# Designing a minibinder against a pyridoxamine 5'-phosphate oxidase N-terminal domain-containing protein

The target is a pyridoxamine 5'-phosphate oxidase N-terminal domain-containing protein from Gammaproteobacteria.

Target sequence: MIKITGEQDEYLRNHKWAALATGRKDGSPQLSQIAYAWNGNDFAISVKSYTAKWRNALRQPKVALLIHEDRRQLVIYGTVRCIDSDPARAELTRRVHEAFFDDLKIEINDEFVSLLERDKRTIFLITPYKVLDEGFKVVQE

Starting binder sequence: MTEKEIKKLAKKFLKKFKKYDKKEDSDDSFDLSASEWETIVEESEEVKDIPDEDFKAVLRLLLKVSIVAAVILYGAREALRAKQQ

The two are predicted to dock like this:
Amino acid sequence: MIKITGEQDEYLRNHKWAALATGRKDGSPQLSQIAYAWNGNDFAISVKSYTAKWRNALRQPKVALLIHEDRRQLVIYGTVRCIDSDPARAELTRRVHEAFFDDLKIEINDEFVSLLERDKRTIFLITPYKVLDEGFKVVQE
Amino acid sequence: MTEKEIKKLAKKFLKKFKKYDKKEDSDDSFDLSASEWETIVEESEEVKDIPDEDFKAVLRLLLKVSIVAAVILYGAREALRAKQQ
């Protein structure tokens, strides 16, 4: 587990969107904008199973996230765990929704799970292995 | 707000925003034009001053059917409230 600084952790907790880069079969990049939930250890992202990002990560799980605002950015390199079965899928989807909607309380029940099936929702759980920042406060020696 | 009022509001915005649902999580970027966004924000005026607990209840109902509609309405309310400050 890599260490995230307090400033990096705060930045992640105060943002909702990232650009996600996945690798296509031929090695070319695929980008998409996604909403994430950061908990201090990993990122959860709700993904539809028919998308290129899902297929790409199933094949090759190393990905990158860019979280950018003005002059500040974080680049996160991570490994995806693709999750398409319950209870983990339902719990992680609830985590994404609760984070995005300012801690909105979500009940997991049959109706919630049925929506995930109908909507073809799955989860990327991304564990970071490298973090680069730009524009963050310079530490004084 | 009553439960009936919350349900009516959720149905209203589900109708207004369901056309955007097929753009989420595609290989294409999730994009709304500036004019589409302005229209969405204007059409969402009535949720600006709803108490947070009632608004969250509306979001819970939308999330049962369309995540995209919930995201759009949440974002529109944030935009409306930012203009007030």

All structures and binding changes below are computed predictions, not experimental observations.

## Helix 4 and the binder's loop

In step 1, the Y74→V form of the binder is predicted to grip the target less tightly. Y74, in the binder's helix 4, lies against target residues K16, F100, F101 and D102 and hydrogen-bonds to D102. Valine has neither the reach nor the hydroxyl for this role, a likely cause of the loss, although the mutant's placement is too uncertain to interpret.

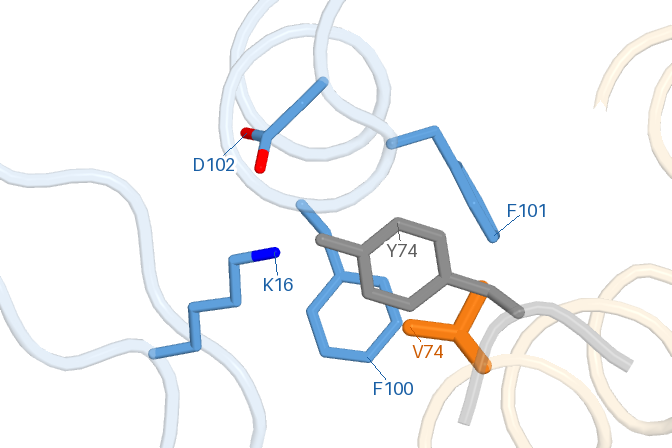
Y74→V beside target K16, F100, F101 and D102, with the old side chain in gray, the new one in orange and target residues in blue. These views use one predicted model apiece and draw its polar contacts as dashes; some don't hold up in repeat predictions, and the text doesn't count them.

After S26→K in step 2, the binder is expected to hold on about as tightly as the parent sequence, the best design so far. This loop serine only grazes the target's T51, and lysine finds no lasting partner, so little is at stake.

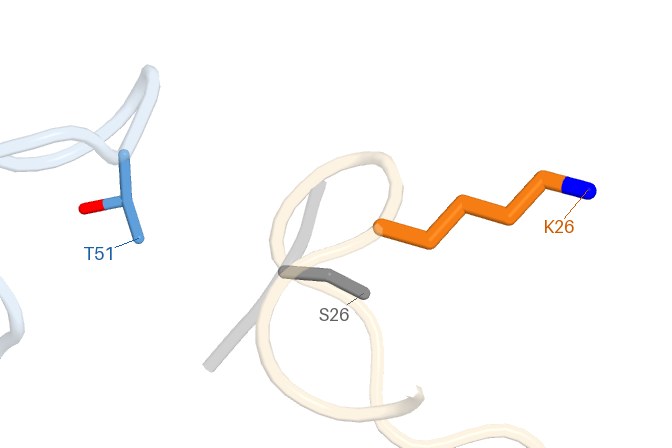
S26→K near target T51.

The computed outcome of step 3, A70→I, is a large loss of binding. A70 in helix 4 rests on the target's F101. A bulky, branched isoleucine may not fit where a methyl group does, but this is an inference, since the mutant cannot be placed reliably.

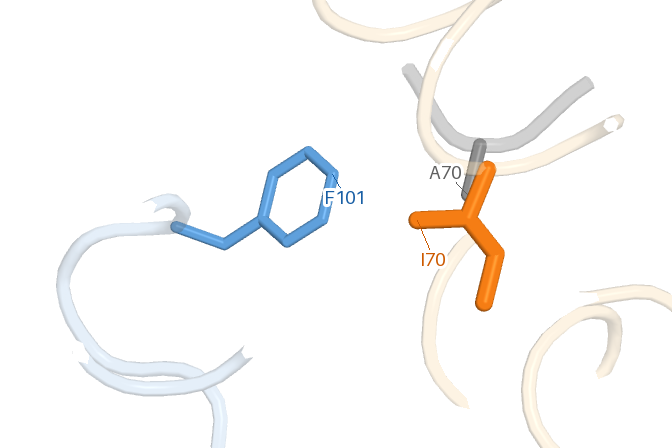
A70→I beside target F101.

In silico, the E24→W/S26→T pair of step 4 should leave affinity about the same. Loop position 24 trades a salt bridge with the target's R121 for packing on its W17, while position 26 loses its faint touch on target T51. The binder's L63 also leaves target H97. Gains and losses may cancel, or the salt bridge may be worth little.

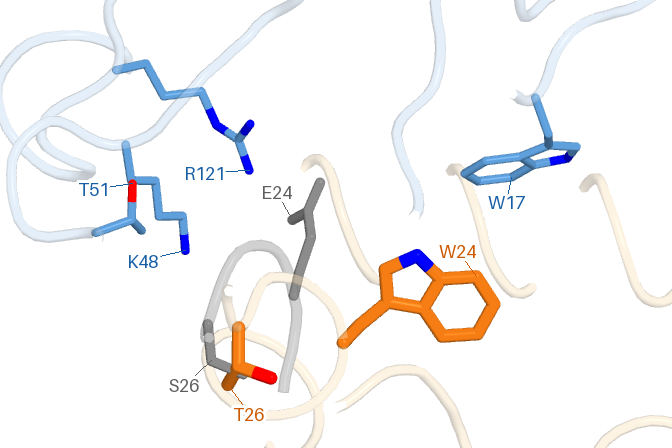
E24→W/S26→T with target W17, K48, T51 and R121.

Step 5 introduces E24→P/V71→Y, and the predicted consequence for complex formation is a gain. Proline gives up the salt bridge to target R121 and settles against target Y50. In helix 4, V71 touches the target's W17 and F100, whereas tyrosine packs on H97, F100 and F101 and hydrogen-bonds to H97. The binder's A70 comes away from target F101.

A hydroxyl-bearing ring suits this aromatic patch, and proline may stiffen the loop, but we cannot divide the credit. Both mutations enter the parent sequence.

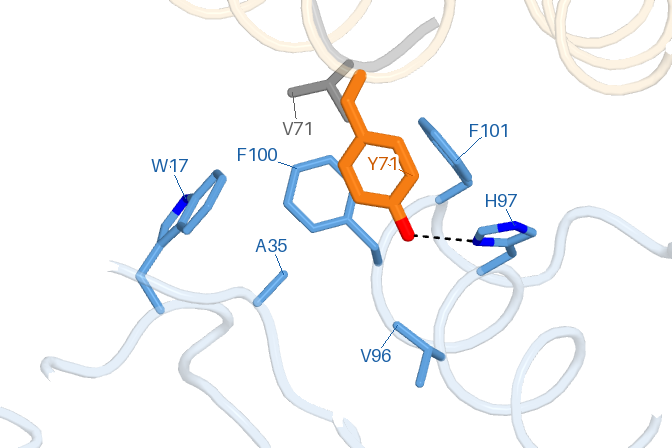
V71→Y among target W17, A35, V96, H97, F100 and F101.

In step 6, G75→V yields a binder modelled to grip more firmly than the parent sequence. Glycine makes no persistent contact from helix 4, while valine just reaches the target's W17 and F100. The binder's K56 loses a hydrogen bond to the backbone of target D102. Such light new contact explains little, though replacing flexible glycine may also steady the helix. V75 is carried forward.

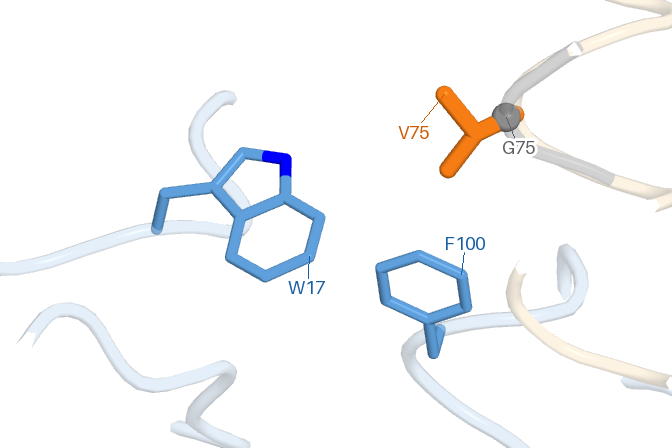
G75→V near target W17 and F100.

## Helices 3 and 4 and the polar loop contacts

The S29→V/R60→L form in step 7 is predicted to grip just as tightly as the parent sequence. In the loop, position 29 exchanges a hydrogen bond to the backbone of target Q33 for packing on target W17 and I34. In helix 3, leucine retains arginine's contact with target L104 but loses its hydrogen bond to the K105 backbone. Nonpolar contact may roughly repay the lost polar bonds.

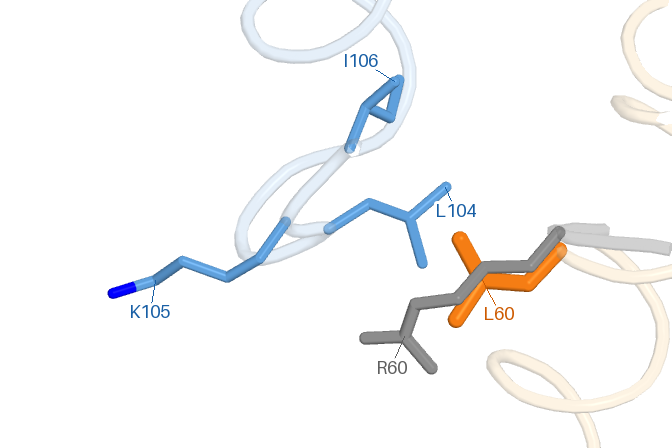
R60→L beside target L104, K105 and I106.

After Y74→L in step 8, the modelled binder holds on far more loosely. Leucine still packs on the target's F100 and F101, but both the packing and the hydrogen bond with D102 disappear. The binder's Y71 also loses its bond to target H97. Together with the valine result, this suggests that hydrophobicity alone cannot replace the tyrosine's ring and hydroxyl.

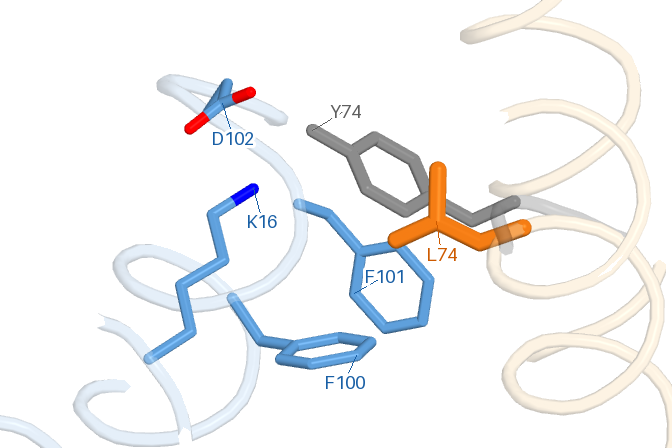
Y74→L with target K16, F100, F101 and D102.

The outcome of step 9, L59→I/Y74→L, is a large predicted loss of binding. Position 59 in helix 3 packs on target F101 with either side chain, while L74 again lacks the link to target D102. New salt bridges from the binder's D21 and D27 to the target's K48 and R24 do not compensate. Since Y74→L is very costly alone, we learn little about I59.

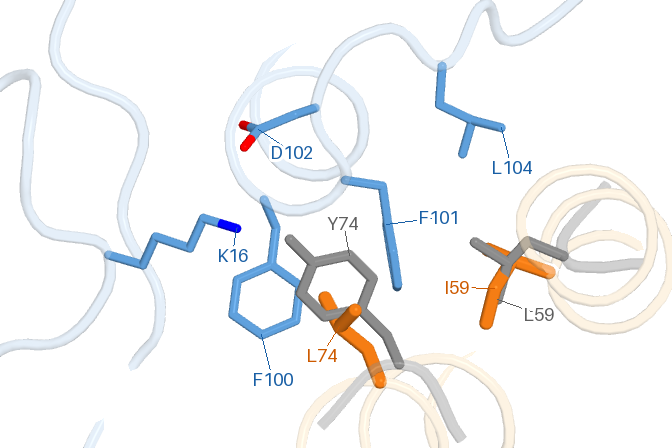
L59→I/Y74→L with target K16, F100, F101, D102 and L104.

In silico, D27→G in step 10 should not appreciably alter affinity. This loop aspartate packs against and hydrogen-bonds to the target's Q30 and A52, and engages K53 through a salt bridge and a backbone hydrogen bond. Glycine merely brushes that lysine. The contacts do not explain the tolerance, though exposed polar bonds often add little because water competes for them.

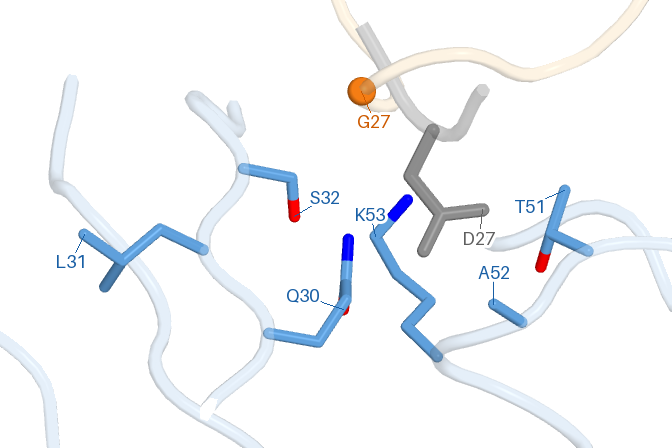
D27→G with target Q30, L31, S32, T51, A52 and K53.

For K22→R/Y74→L in step 11, the calculation points to much weaker complex formation. The loop's K22 skims target K48 and Y50, and arginine skims only Y50. Once more L74 has no bond to target D102, and the binder's Y71 loses its bond to target H97. The leucine is probably sufficient to explain the drop.

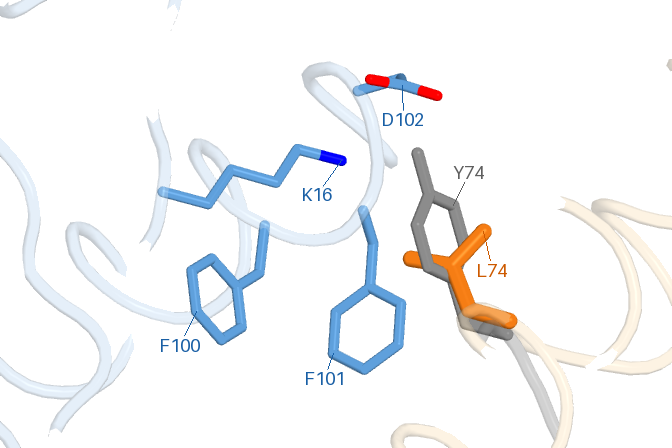
Y74→L beside target K16, F100, F101 and D102.

## The loop and the target's R118 region

In step 12, D21→R yields a binder expected to grip less firmly than the parent sequence. The loop's D21 sits near the like-charged target D119, and arginine turns this repulsion into a salt bridge. That looks favorable, so it does not account for the result. The neighboring target R118 may repel arginine, and the binder's D27 loses a backbone hydrogen bond to target K53. Judge a charge by all its neighbors.

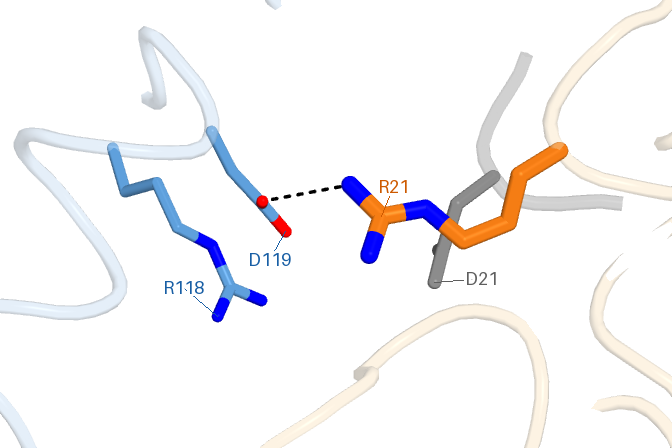
D21→R near target R118 and D119.

The K22→W/V65→M form in step 13 is predicted to grip less tightly. Tryptophan loses the light contacts of K22 with target K48 and Y50. Position 65, in helix 3, bonds to target R118 through its backbone, which methionine preserves. Neither larger side chain gains a partner, and the loss cannot be assigned to either one.

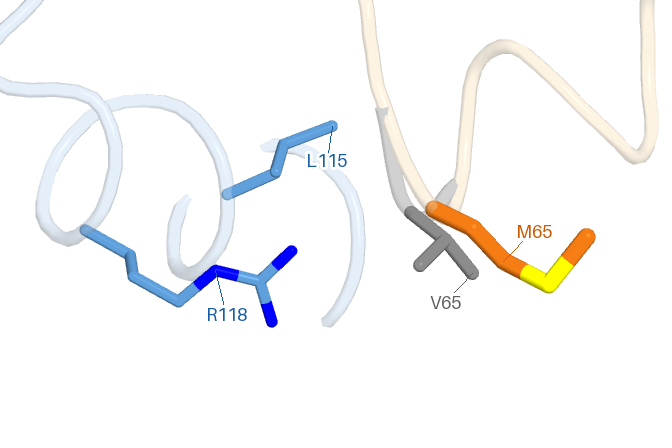
V65→M near target L115 and R118.

After D28→N in step 14, the binder is computed to hold on more tightly than the parent sequence. Neither residue makes a stable contact with the target from this loop position. Elsewhere, the binder's K56 now packs on target D102 and regains the hydrogen bond to its backbone. The effect seems indirect, perhaps because one less negative charge lets the acidic loop settle differently. N28 joins the parent sequence.

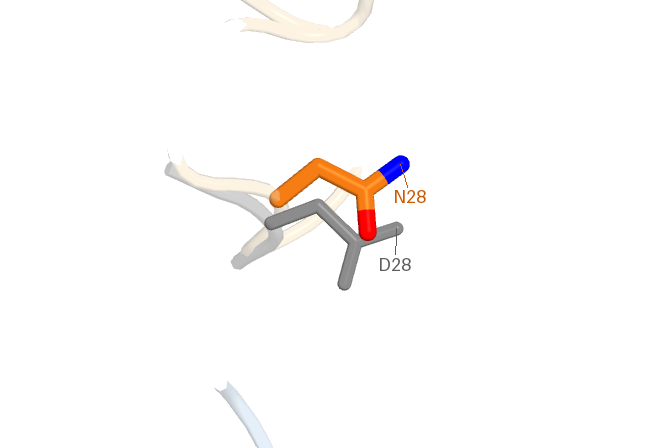
D28→N, with no target residue close enough to be drawn.

The predicted outcome of step 15, D27→L, is a loss of binding. Aspartate's bonds to the target's A52 and K53 vanish, and leucine lies elsewhere, faintly touching target W17, S46 and R121. The binder's S29 and F30 lose their respective holds on target Q33 and W17. Because glycine is tolerated here, the likelier problem is that a bulky nonpolar group rearranges the loop.

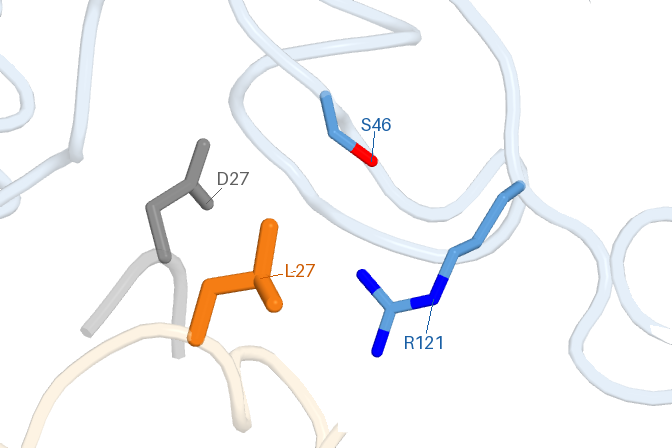
D27→L near target S46 and R121, with the old binder laid onto the new pose.

## Contacts around the target's H97, D102 and W17

In silico, I67→K in step 16 should lower affinity sharply. I67 in helix 4 packs on the target's H97, L115 and R121. Lysine loses L115 and brings a positive charge close to R121, while the binder's D21 loses the salt bridge it now makes with target R118. Repulsion and poorer hydrophobic packing plausibly act together.

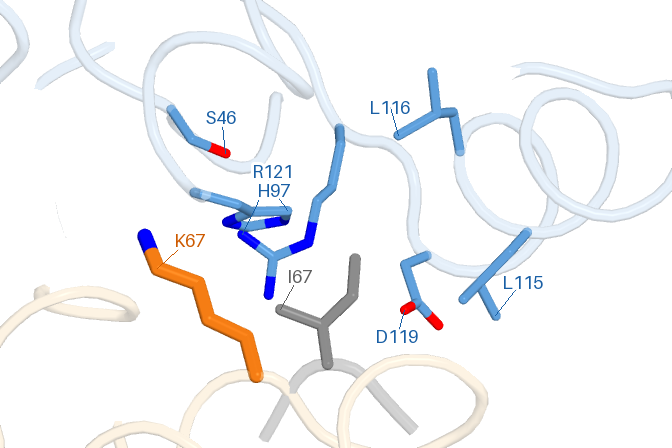
I67→K among target S46, H97, L115, L116, D119 and R121.

Step 17 makes K56→E, and modelled complex formation suffers greatly. K56 in helix 3 packs on the target's D102 and L104 and donates a hydrogen bond to the D102 backbone. Glutamate keeps only the L104 contact, and salt bridges from the binder's D21 and D27 also break. The lysine's bond is absent in the improved design of step 6, so the larger problem may be placing an acid beside the target's D102 and D103.

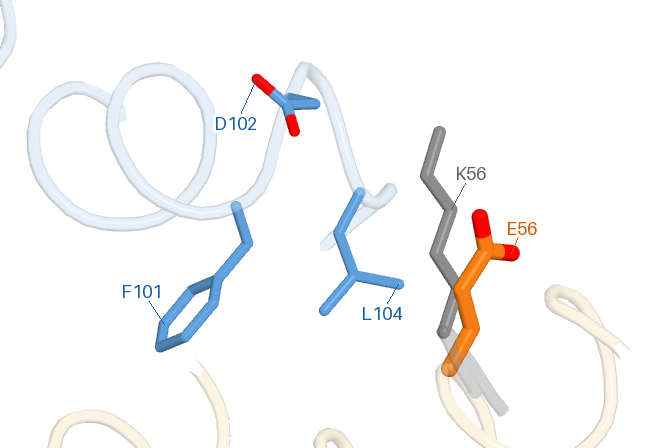
K56→E beside target F101, D102 and L104.

In step 18, F30→M yields a binder predicted to grip less firmly than the parent sequence. The loop's F30 packs on the target's W17, whereas methionine finds no steady contact. The binder's D21 also switches from target R118 to K48, and its D27 stops packing on target A52. A rigid ring against tryptophan probably helps to position the loop.

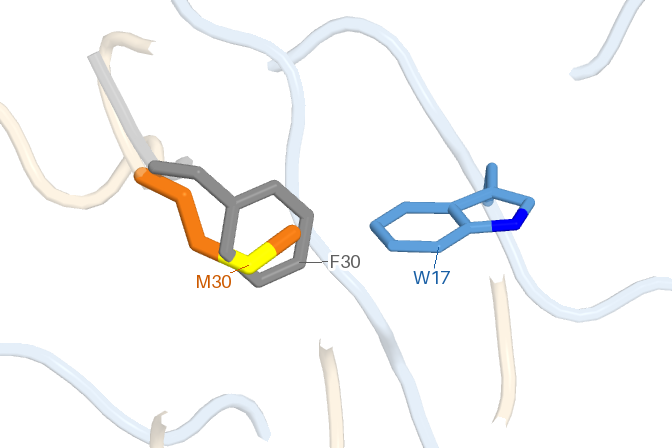
F30→M beside target W17.

## The complete interface

The best design is that of step 14, carrying E24→P/D28→N/V71→Y/G75→V. It is predicted to bind far better than the starting binder, and its interface is modelled with confidence.

Final binder sequence: MTEKEIKKLAKKFLKKFKKYDKKPDSDNSFDLSASEWETIVEESEEVKDIPDEDFKAVLRLLLKVSIVAAYILYVAREALRAKQQ

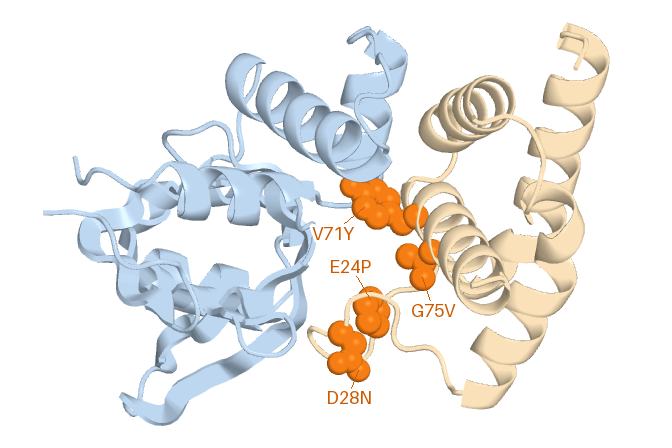
The final complex, with the target in pale blue, the binder in pale orange and side chains that differ from the start as orange spheres.

The predictions favor a binder that covers the target's H97, F100 and F101. Helix 4 supplies hydrophobic I67, together with Y71 and Y74, whose rings pack on this patch while they hydrogen-bond to target H97 and D102, respectively. Alanine is preferred to isoleucine at binder position 70, and valine to glycine at 75. Helix 3 adds nonpolar packing from L59 and L63 and presents the positive K56 to the target's acidic loop.

In the binder's loop, the predictions favor aromatic F30 against target W17, acidic D21 near target R118 and neutral N28. P24 rests on target Y50, although its benefit is seen only together with Y71. Binder position 26 appears permissive, and 27 accepts aspartate or glycine.

The changes to avoid, by these predictions, are an aliphatic residue at binder position 74, added bulk at 70, a positive charge at 67 or 21, a negative charge at 56, a large hydrophobe at 27 and loss of the ring at 30.